The target is a flavin reductase family protein from Acetobacter tropicalis, possibly a single domain of it. The site is a largely hydrophobic stretch of beta strand, together with neighbouring strands, loops and a helix.

Target sequence: MTTLTSDAFRHAMSHFATGVAVVTARGEDGEQGATISALSSVSLDPLMLLICLNRKSSTCRAIEQSGRFGVSILRQSQGAVALHFAGPAKDKQFDDYCVRQEDGLFFVCDALVQIGVEVV

Starting minibinder, 67 residues: MLVIFVANEDLEPTSEVDDETGRFRLSLRDRNDPRKEFTSEGTGRDEEELVALMVEAAREILEEYRS

Backbone model:
């Protein structure tokens, strides 16, 4: 599922010089998440994004295992959250920062935009 | 480097990146008309250039899709 309301996305992207986002996924080893700075808006209508992850990261492995992930585009006020998920995997906390959905996807609380993605 | 090309439900994006050579291939296919498929390829010297080139390529194939 890659559906997103274009109005909310346009508003969010118009206020950022660079996008900062957290990618989240649940794999065989549990919840994983990582801050990414290589998020690029290709188009707002239709919505198209290009997201780059380190292939060695535990988050990339979780995406490969599950085929599903969440993208949380952060507000400018959420610098501390961005730093938290940019840190070592062993230090990451999910219960304090994320909201979980019934389908197994989870996102950063209060993020500007939350996007569920299924890899086909 | 894993690159994920994300689009809405009407479009089927694909991406391939060869980390060793720096080559990439992006495609965009209309899920409602599979004959409409557009592809762009390129090569980047490092990660920063590769990302910039892939964004440009994605915009080019979207423009072709809309024309």
């Amino acid at each position: 599922m890659t559906t997103l309301t274009s109005d909310a996305f346009r508003h969010a992207m118009s206020h950022f010089a660079t996008g900062v986002a957290v990618v989240t996924a649940r794999g065989e080893d549990g919840e994983q998440g990582a801050t990414i700075s290589a998020l690029s808006s290709v188009s707002l209508d239709p919505l198209m994004l290009l997201i780059c992850l380190n292939r060695k990261s535990s988050t990339c492995r979780a995406i490969e295992q599950s085929g599903r992930f969440g993208v949380s585009i952060l507000r400018q006020s959420q610098g501390a959250v961005a730093l938290h998920f940019a840190g070592p995997a062993k230090d990451k906390q999910f219960d304090d920062y994320c909201v979980r959905q019934e389908d197994g996807l989870f996102f950063v609380c209060d993020a500007l935009v939350q996007i569920g993605v299924e890899v086909v | 480097m894993l690159v994920i090309f994300v689009a809405n439900e009407d479009l089927e994006p694909t991406s391939e990146v060869d980390d060793e050579t720096g080559r990439f291939r992006l495609s965009l296919r209309d899920r409602n008309d599979p004959r409409k498929e557009f592809t762009s390829e390129g090569t980047g010297r490092d990660e920063e250039e590769l990302v910039a080139l892939m964004v440009e390529a994605a915009r080019e194939i979207l423009e072709e899709y809309r024309s």

All structures and changes in binding described here were computed, and none was measured.

In the starting model, the binder's first strand paired with the target, with Leu2, Ile4 and Val6 making backbone hydrogen bonds to target Leu53, Ile51 and Leu49. Side chains alternate along a strand, so these residues faced target Cys60, Ile63, Phe69 and Val117, while binder Val3 and Phe5 faced the other way, toward target Met48, Leu50 and Cys52. The binder's helix covered target Val42 and Pro46. Each step began from the best design so far, the parent sequence.

Step 1, Leu2 to Gln, left predicted binding about the same. Leucine had rested against target Leu53, Arg55 and Cys60. Glutamine kept the backbone pairing and added a hydrogen bond to Arg55, but gave up the packing on Leu53, and binder Val3 lost touch with target Cys52. These effects may have cancelled, and the substitution was not kept.

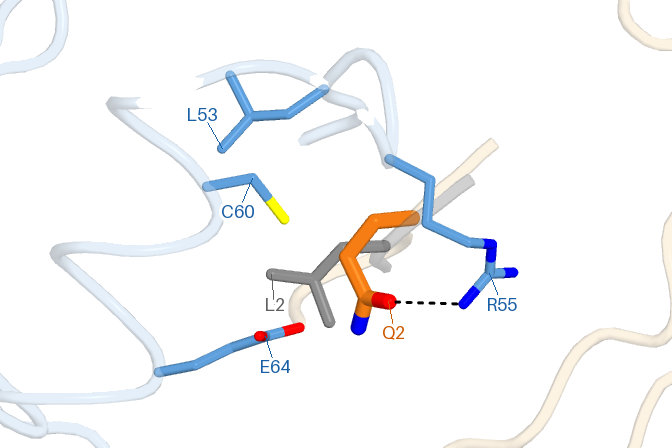
Leu2 to Gln, with the old side chain in gray, the new one in orange, and target Leu53, Arg55 and Cys60 in blue. Only one of the repeated predictions is pictured each time, with dashes for its possible hydrogen bonds; the discussion ignores those that don't recur across predictions.

Step 2 changed Val3 to Ala and was predicted to impair binding. Valine had lain against target Leu50 and Cys52, whereas the variant could not be placed reliably on the target. This parent sequence may have depended on the packing that alanine was too short to supply. Valine stayed.

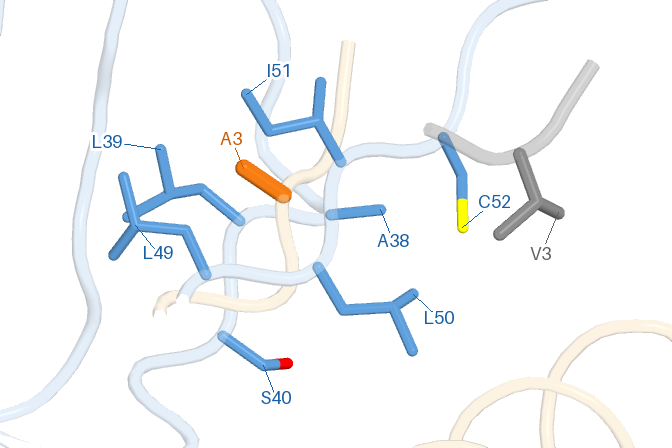
Val3 to Ala, overlaid on the parent's pose, near target Leu50, Ile51 and Cys52.

Val3 to Trp, in step 3, was expected to give a weaker binder as well. No dependable binding arrangement emerged, so the new contacts were unknown. A bulky indole may have been hard to fit where valine met target Leu50 and Cys52, and the parent sequence stood.

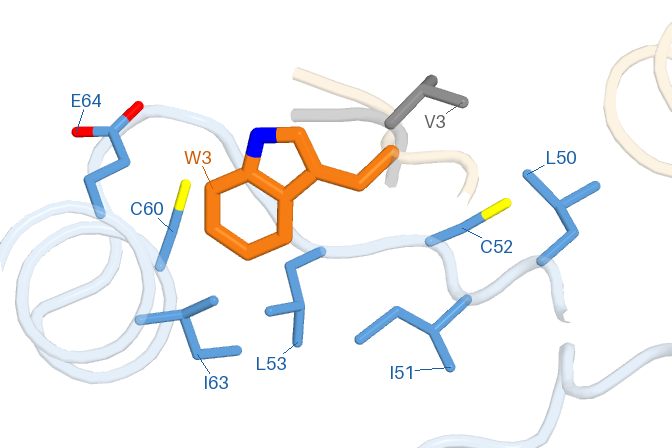
Val3 to Trp beside target Leu50, Ile51 and Cys52.

In step 4, Asn8 to Pro brought a predicted gain. In the loop after the binder's first strand, asparagine had made a backbone hydrogen bond with target Leu47. Proline, which has no backbone NH, sat against target Pro46 instead. Binder Phe5 and Val55 also picked up target Leu50 as Val3 released it. The new packing, perhaps helped by a stiffer loop, seemed to outweigh the lost bond. Pro8 was carried forward.

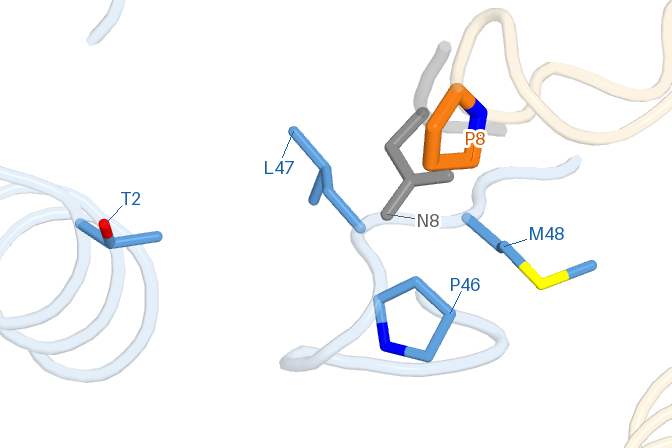
Asn8 to Pro next to target Pro46, Leu47 and Met48.

Step 5 combined Ile4 to Val, Ala7 to Glu, Ala58 to Met and Leu62 to Phe, and the modelled interface deteriorated sharply. Binder Ile4 had contacted target Phe69, and Ala7 target Met48. On the binder's helix, Ala58 had met target Val42, and Leu62 target Pro46 and Met48. The variant had no trustworthy placement and was dropped. Lost strand packing, a charge beside methionine and crowding under the helix were all plausible causes, but could not be separated.

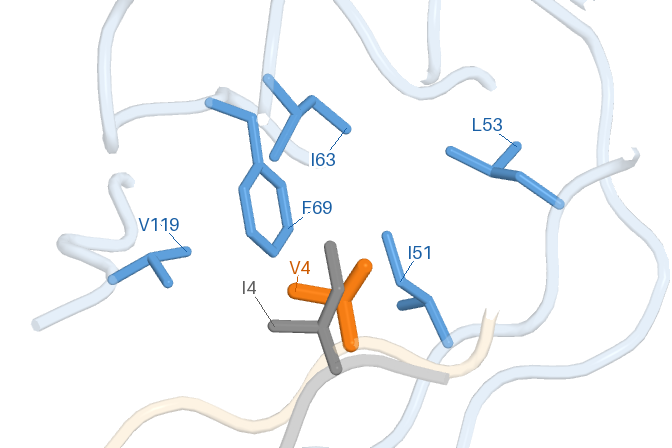
Ile4 to Val among target Ile51, Ile63 and Phe69.

A large predicted loss followed Phe5 to Asp in step 6. The ring, in the binder's pairing strand, had covered target Met48 and Leu50, and with aspartate the binder's position became uncertain. Burying a small carboxylate against nonpolar side chains costs hydration and returns little packing, which probably explained the result. Phe5 remained.

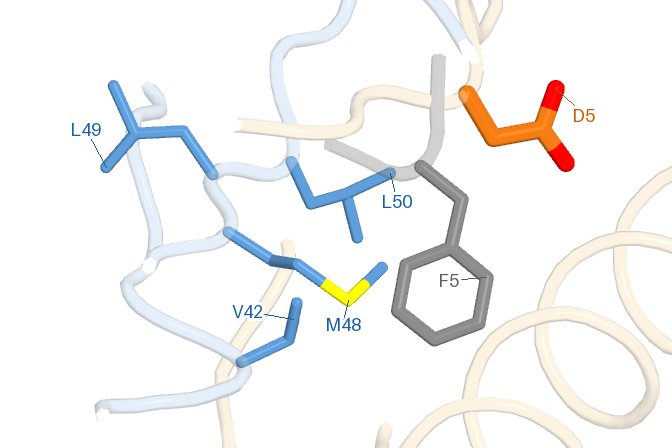
Phe5 to Asp facing target Val42, Met48 and Leu50.

Step 7 returned to Leu2 to Gln, now alongside Pro8, and it was predicted to improve binding. Here the leucine side chain had touched only target Cys60. Glutamine preserved that contact and the backbone bond to target Leu53, while lying along target Arg55 and hydrogen bonding to it. Unlike in step 1, there was no Leu53 packing to give up, which may be why the amide now paid off. Gln2 joined the parent sequence.

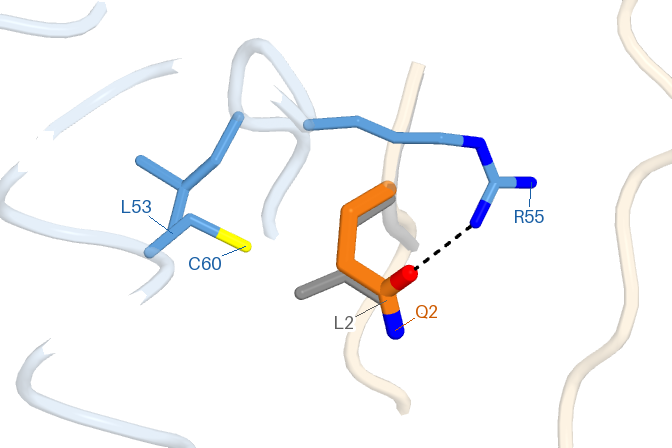
Leu2 to Gln with target Leu53, Arg55 and Cys60.

Arg66 to Gln made no appreciable difference to predicted binding in step 8. Near the end of the binder's helix, arginine had hydrogen bonded to the backbone of target Asp45, whereas glutamine only grazed Asp45 and Pro46. That bond apparently contributed little, as is common where water competes for the same groups. The substitution was set aside.

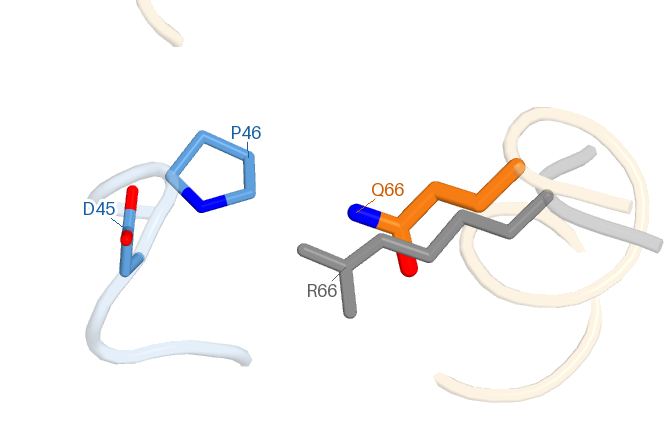
Arg66 to Gln near target Asp45 and Pro46.

Step 9 introduced Ile4 to Tyr, Val6 to Ile, Met54 to Leu and Arg66 to Gln, which together were expected to enhance affinity. Both strand positions kept their backbone bonds. Tyr4 retained target Ile63 and Phe69 and added Ile51 and Val119, while Ile6 retained target Leu49 and Val117 and added Ile51 and Phe69. On the helix, position 54 only brushed target Leu50 before and after, and Gln66 gave up the bond to target Asp45. Binder Gln2 also stopped packing against target Arg55, and binder Arg59 lost its hold on target Ser41 and Val42.

Fuller coverage of the hydrophobic patch by the larger strand residues was the likeliest explanation, though no single substitution could be credited. All four were carried forward.

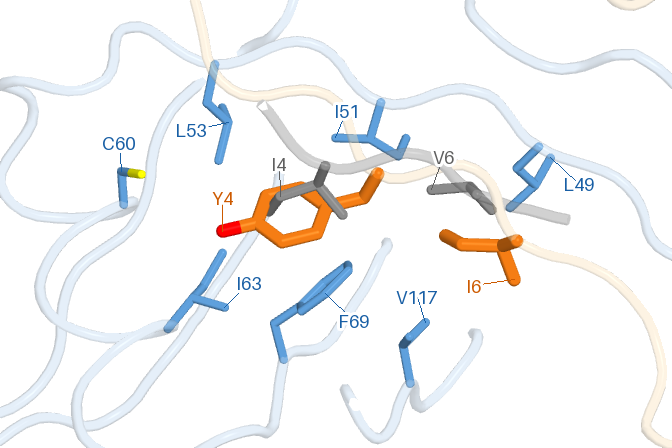
Ile4 to Tyr and Val6 to Ile with target Leu49, Ile51, Ile63, Phe69 and Val117.

With Val55 to Glu in step 10, predicted binding was essentially unchanged. This helix valine had made only glancing contact with target Leu50, and glutamate reached target Ser40 with a hydrogen bond. The bond may just have repaid the cost of bringing a charge into the interface. The parent sequence kept valine.

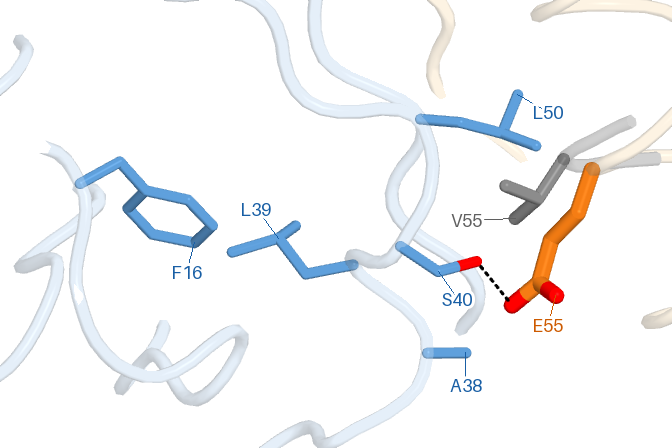
Val55 to Glu near target Leu39, Ser40 and Leu50.

Step 11 shortened Leu26 to Val in the binder's third strand, and the modelled interface improved. Leucine had scarcely reached target Leu50, and valine made no consistent target contact, so the position's own contacts did not explain the gain. Elsewhere, binder Tyr4 gained target Leu53, Phe5 gained target Val42 and Glu12 gained target Val120, while Leu62 lost target Met48. The smaller residue may have let the binder settle differently. Val26 was kept.

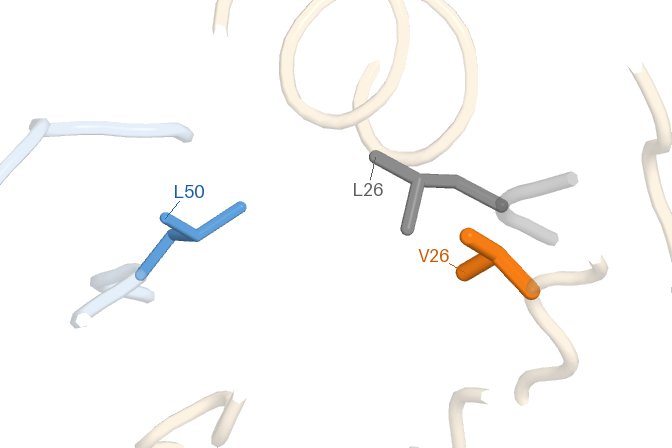
Leu26 to Val shown with target Leu50.

Phe5 to Trp, in step 12, was predicted to be roughly neutral. Tryptophan still covered target Met48 and Leu50 but no longer Val42. Binder Tyr4 gained a hydrogen bond to target Glu64, and binder Val51 met target Cys52. Against that, binder Glu12 and Leu62 came away from target Val120 and Pro46, and binder Arg59 lost its bond to the target's Val42 backbone. The larger ring seemed only to redistribute contacts, and it was not adopted.

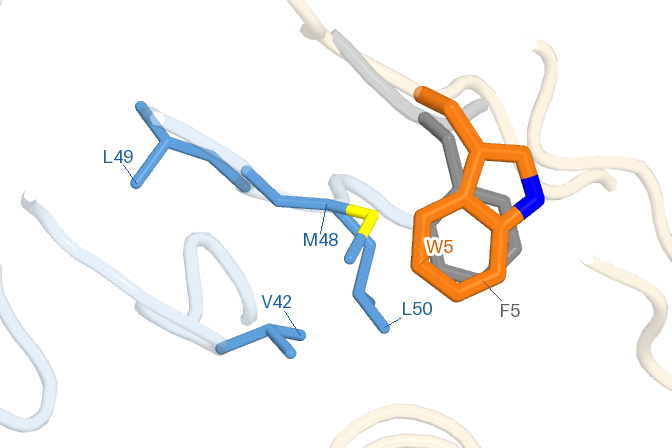
Phe5 to Trp beside target Val42, Met48 and Leu50.

In step 13, Val3 to Met was expected to reduce affinity. The side chain exchanged target Leu50 for Cys52. Although binder Ile6 gained contact with target Ile51, binder Gln2 and Val17 lost their hydrogen bonds to target Arg55, and Glu12 left target Val120. The longer side chain may have displaced that end of the strand. It was discarded.

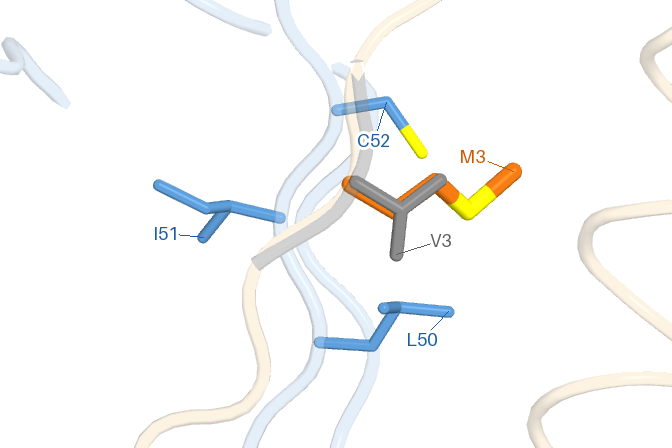
Val3 to Met with target Leu50, Ile51 and Cys52.

Step 14 revisited Val3 to Ala, and this time the variant was expected to be a stronger binder. Valine had packed against target Leu50, while alanine only skimmed Leu50, Ile51 and Cys52, so the contacts offered no direct explanation. Perhaps the substitutions accumulated since step 2 held the strand well enough that valine's packing was dispensable and a smaller residue fitted more easily. Ala3 entered the parent sequence.

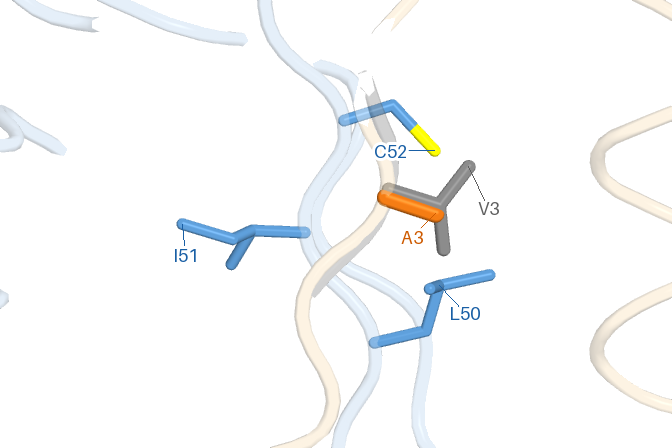
Val3 to Ala with target Leu50, Ile51 and Cys52.

Reverting Tyr4 to Ile in step 15 was predicted to impair binding severely. Isoleucine kept the backbone bond and still met target Ile51, Ile63 and Phe69, but did not reach Leu53 or Val119. The binder shifted on the target, and its Glu12 lost target Val120. This isolated one substitution from step 9 and suggested that, in this background, tyrosine's reach across the patch helped hold the binder in position. Tyr4 stayed.

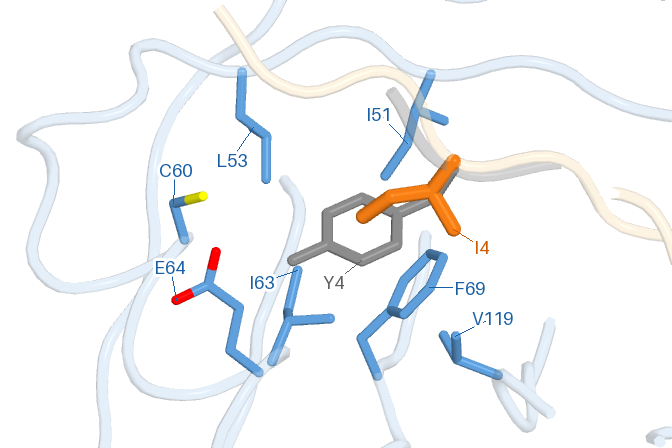
Tyr4 to Ile among target Ile51, Leu53, Ile63, Phe69 and Val119.

Step 16 combined Phe5 to Met, Pro8 to Gly, Leu54 to Phe and Ala58 to Leu, for a large predicted loss. Binder Phe5 had covered target Val42, Met48 and Leu50, and Pro8 had lightly touched target Pro46 and Leu47. On the helix, Leu54 had met target Leu50, and Ala58 target Val42. No convincing complex was found, and the set was rejected. The missing ring at position 5, a looser loop or a bulkier helix face could each have contributed.

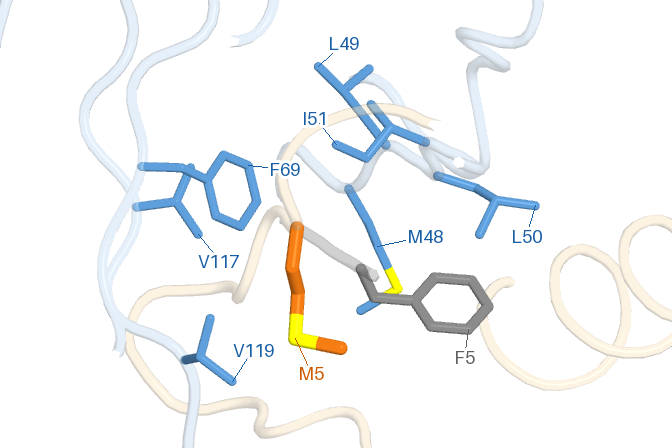
Phe5 to Met, overlaid on the parent's pose, near target Met48, Leu49 and Leu50.

Step 17 tried Val55 to Glu again, and the modelled interface deteriorated. Valine now packed against target Val42. Glutamate instead lay against target Ser40 and hydrogen bonded to it, while binder Leu54 lost target Leu50. Compared with step 10, there was more hydrophobic packing to lose, which probably made the exchange unfavourable. Valine was retained.

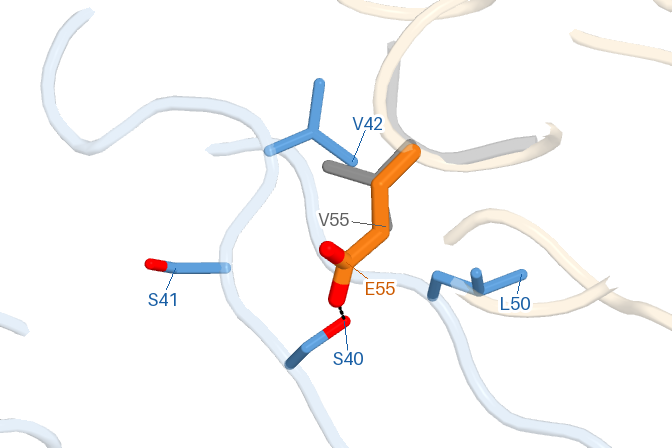
Val55 to Glu near target Ser40, Val42 and Leu50.

The best design was therefore the one from step 14, carrying Leu2 to Gln, Val3 to Ala, Ile4 to Tyr, Val6 to Ile, Asn8 to Pro, Leu26 to Val, Met54 to Leu and Arg66 to Gln. Its interface was modelled with confidence, and it was expected to be a far stronger binder than the starting design.

Final sequence: MQAYFIAPEDLEPTSEVDDETGRFRVSLRDRNDPRKEFTSEGTGRDEEELVALLVEAAREILEEYQS

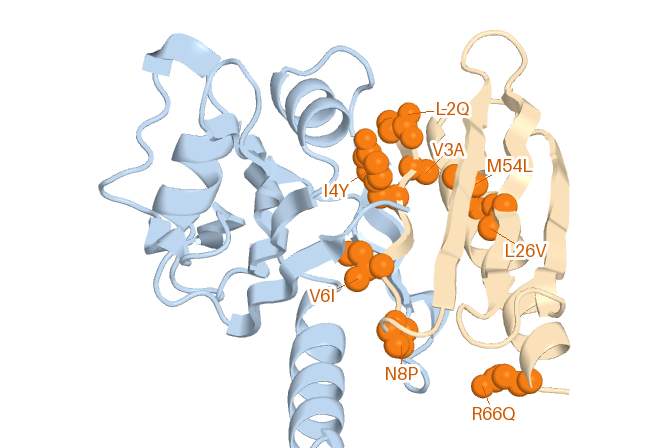
The final complex, with the target in pale blue, the binder in pale orange and side chains that differ from the start as orange spheres.

Overall, the predictions favoured a binder strand paired with target Leu49, Ile51 and Leu53, with positions 4 to 6 carrying much of the packing. Position 4 did best with tyrosine spanning the patch around target Ile63, Phe69 and Val119. Position 5 suited an aromatic ring over target Met48 and Leu50, and position 6 a branched hydrophobic residue against target Leu49 and Val117. At the ends of the strand, the models preferred proline at 8 and, once that was present, glutamine at 2, which joined binder Met1, Val17 and Asp19 in engaging target Arg55. On the helix, the best design kept modest nonpolar residues at 54, 55 and 58 over target Leu50 and Val42, and valine at 26 seemed to help indirectly.

The predictions argued against aspartate at 5, shrinking Tyr4, long or bulky residues at 3, and glutamate at 55 where it displaced packing. Enlarging Ala58 was suspect too, though it was only tried in combination. Alanine at 3 was favoured only after the surrounding interface had changed, so a substitution's predicted value depended on the parent sequence that received it.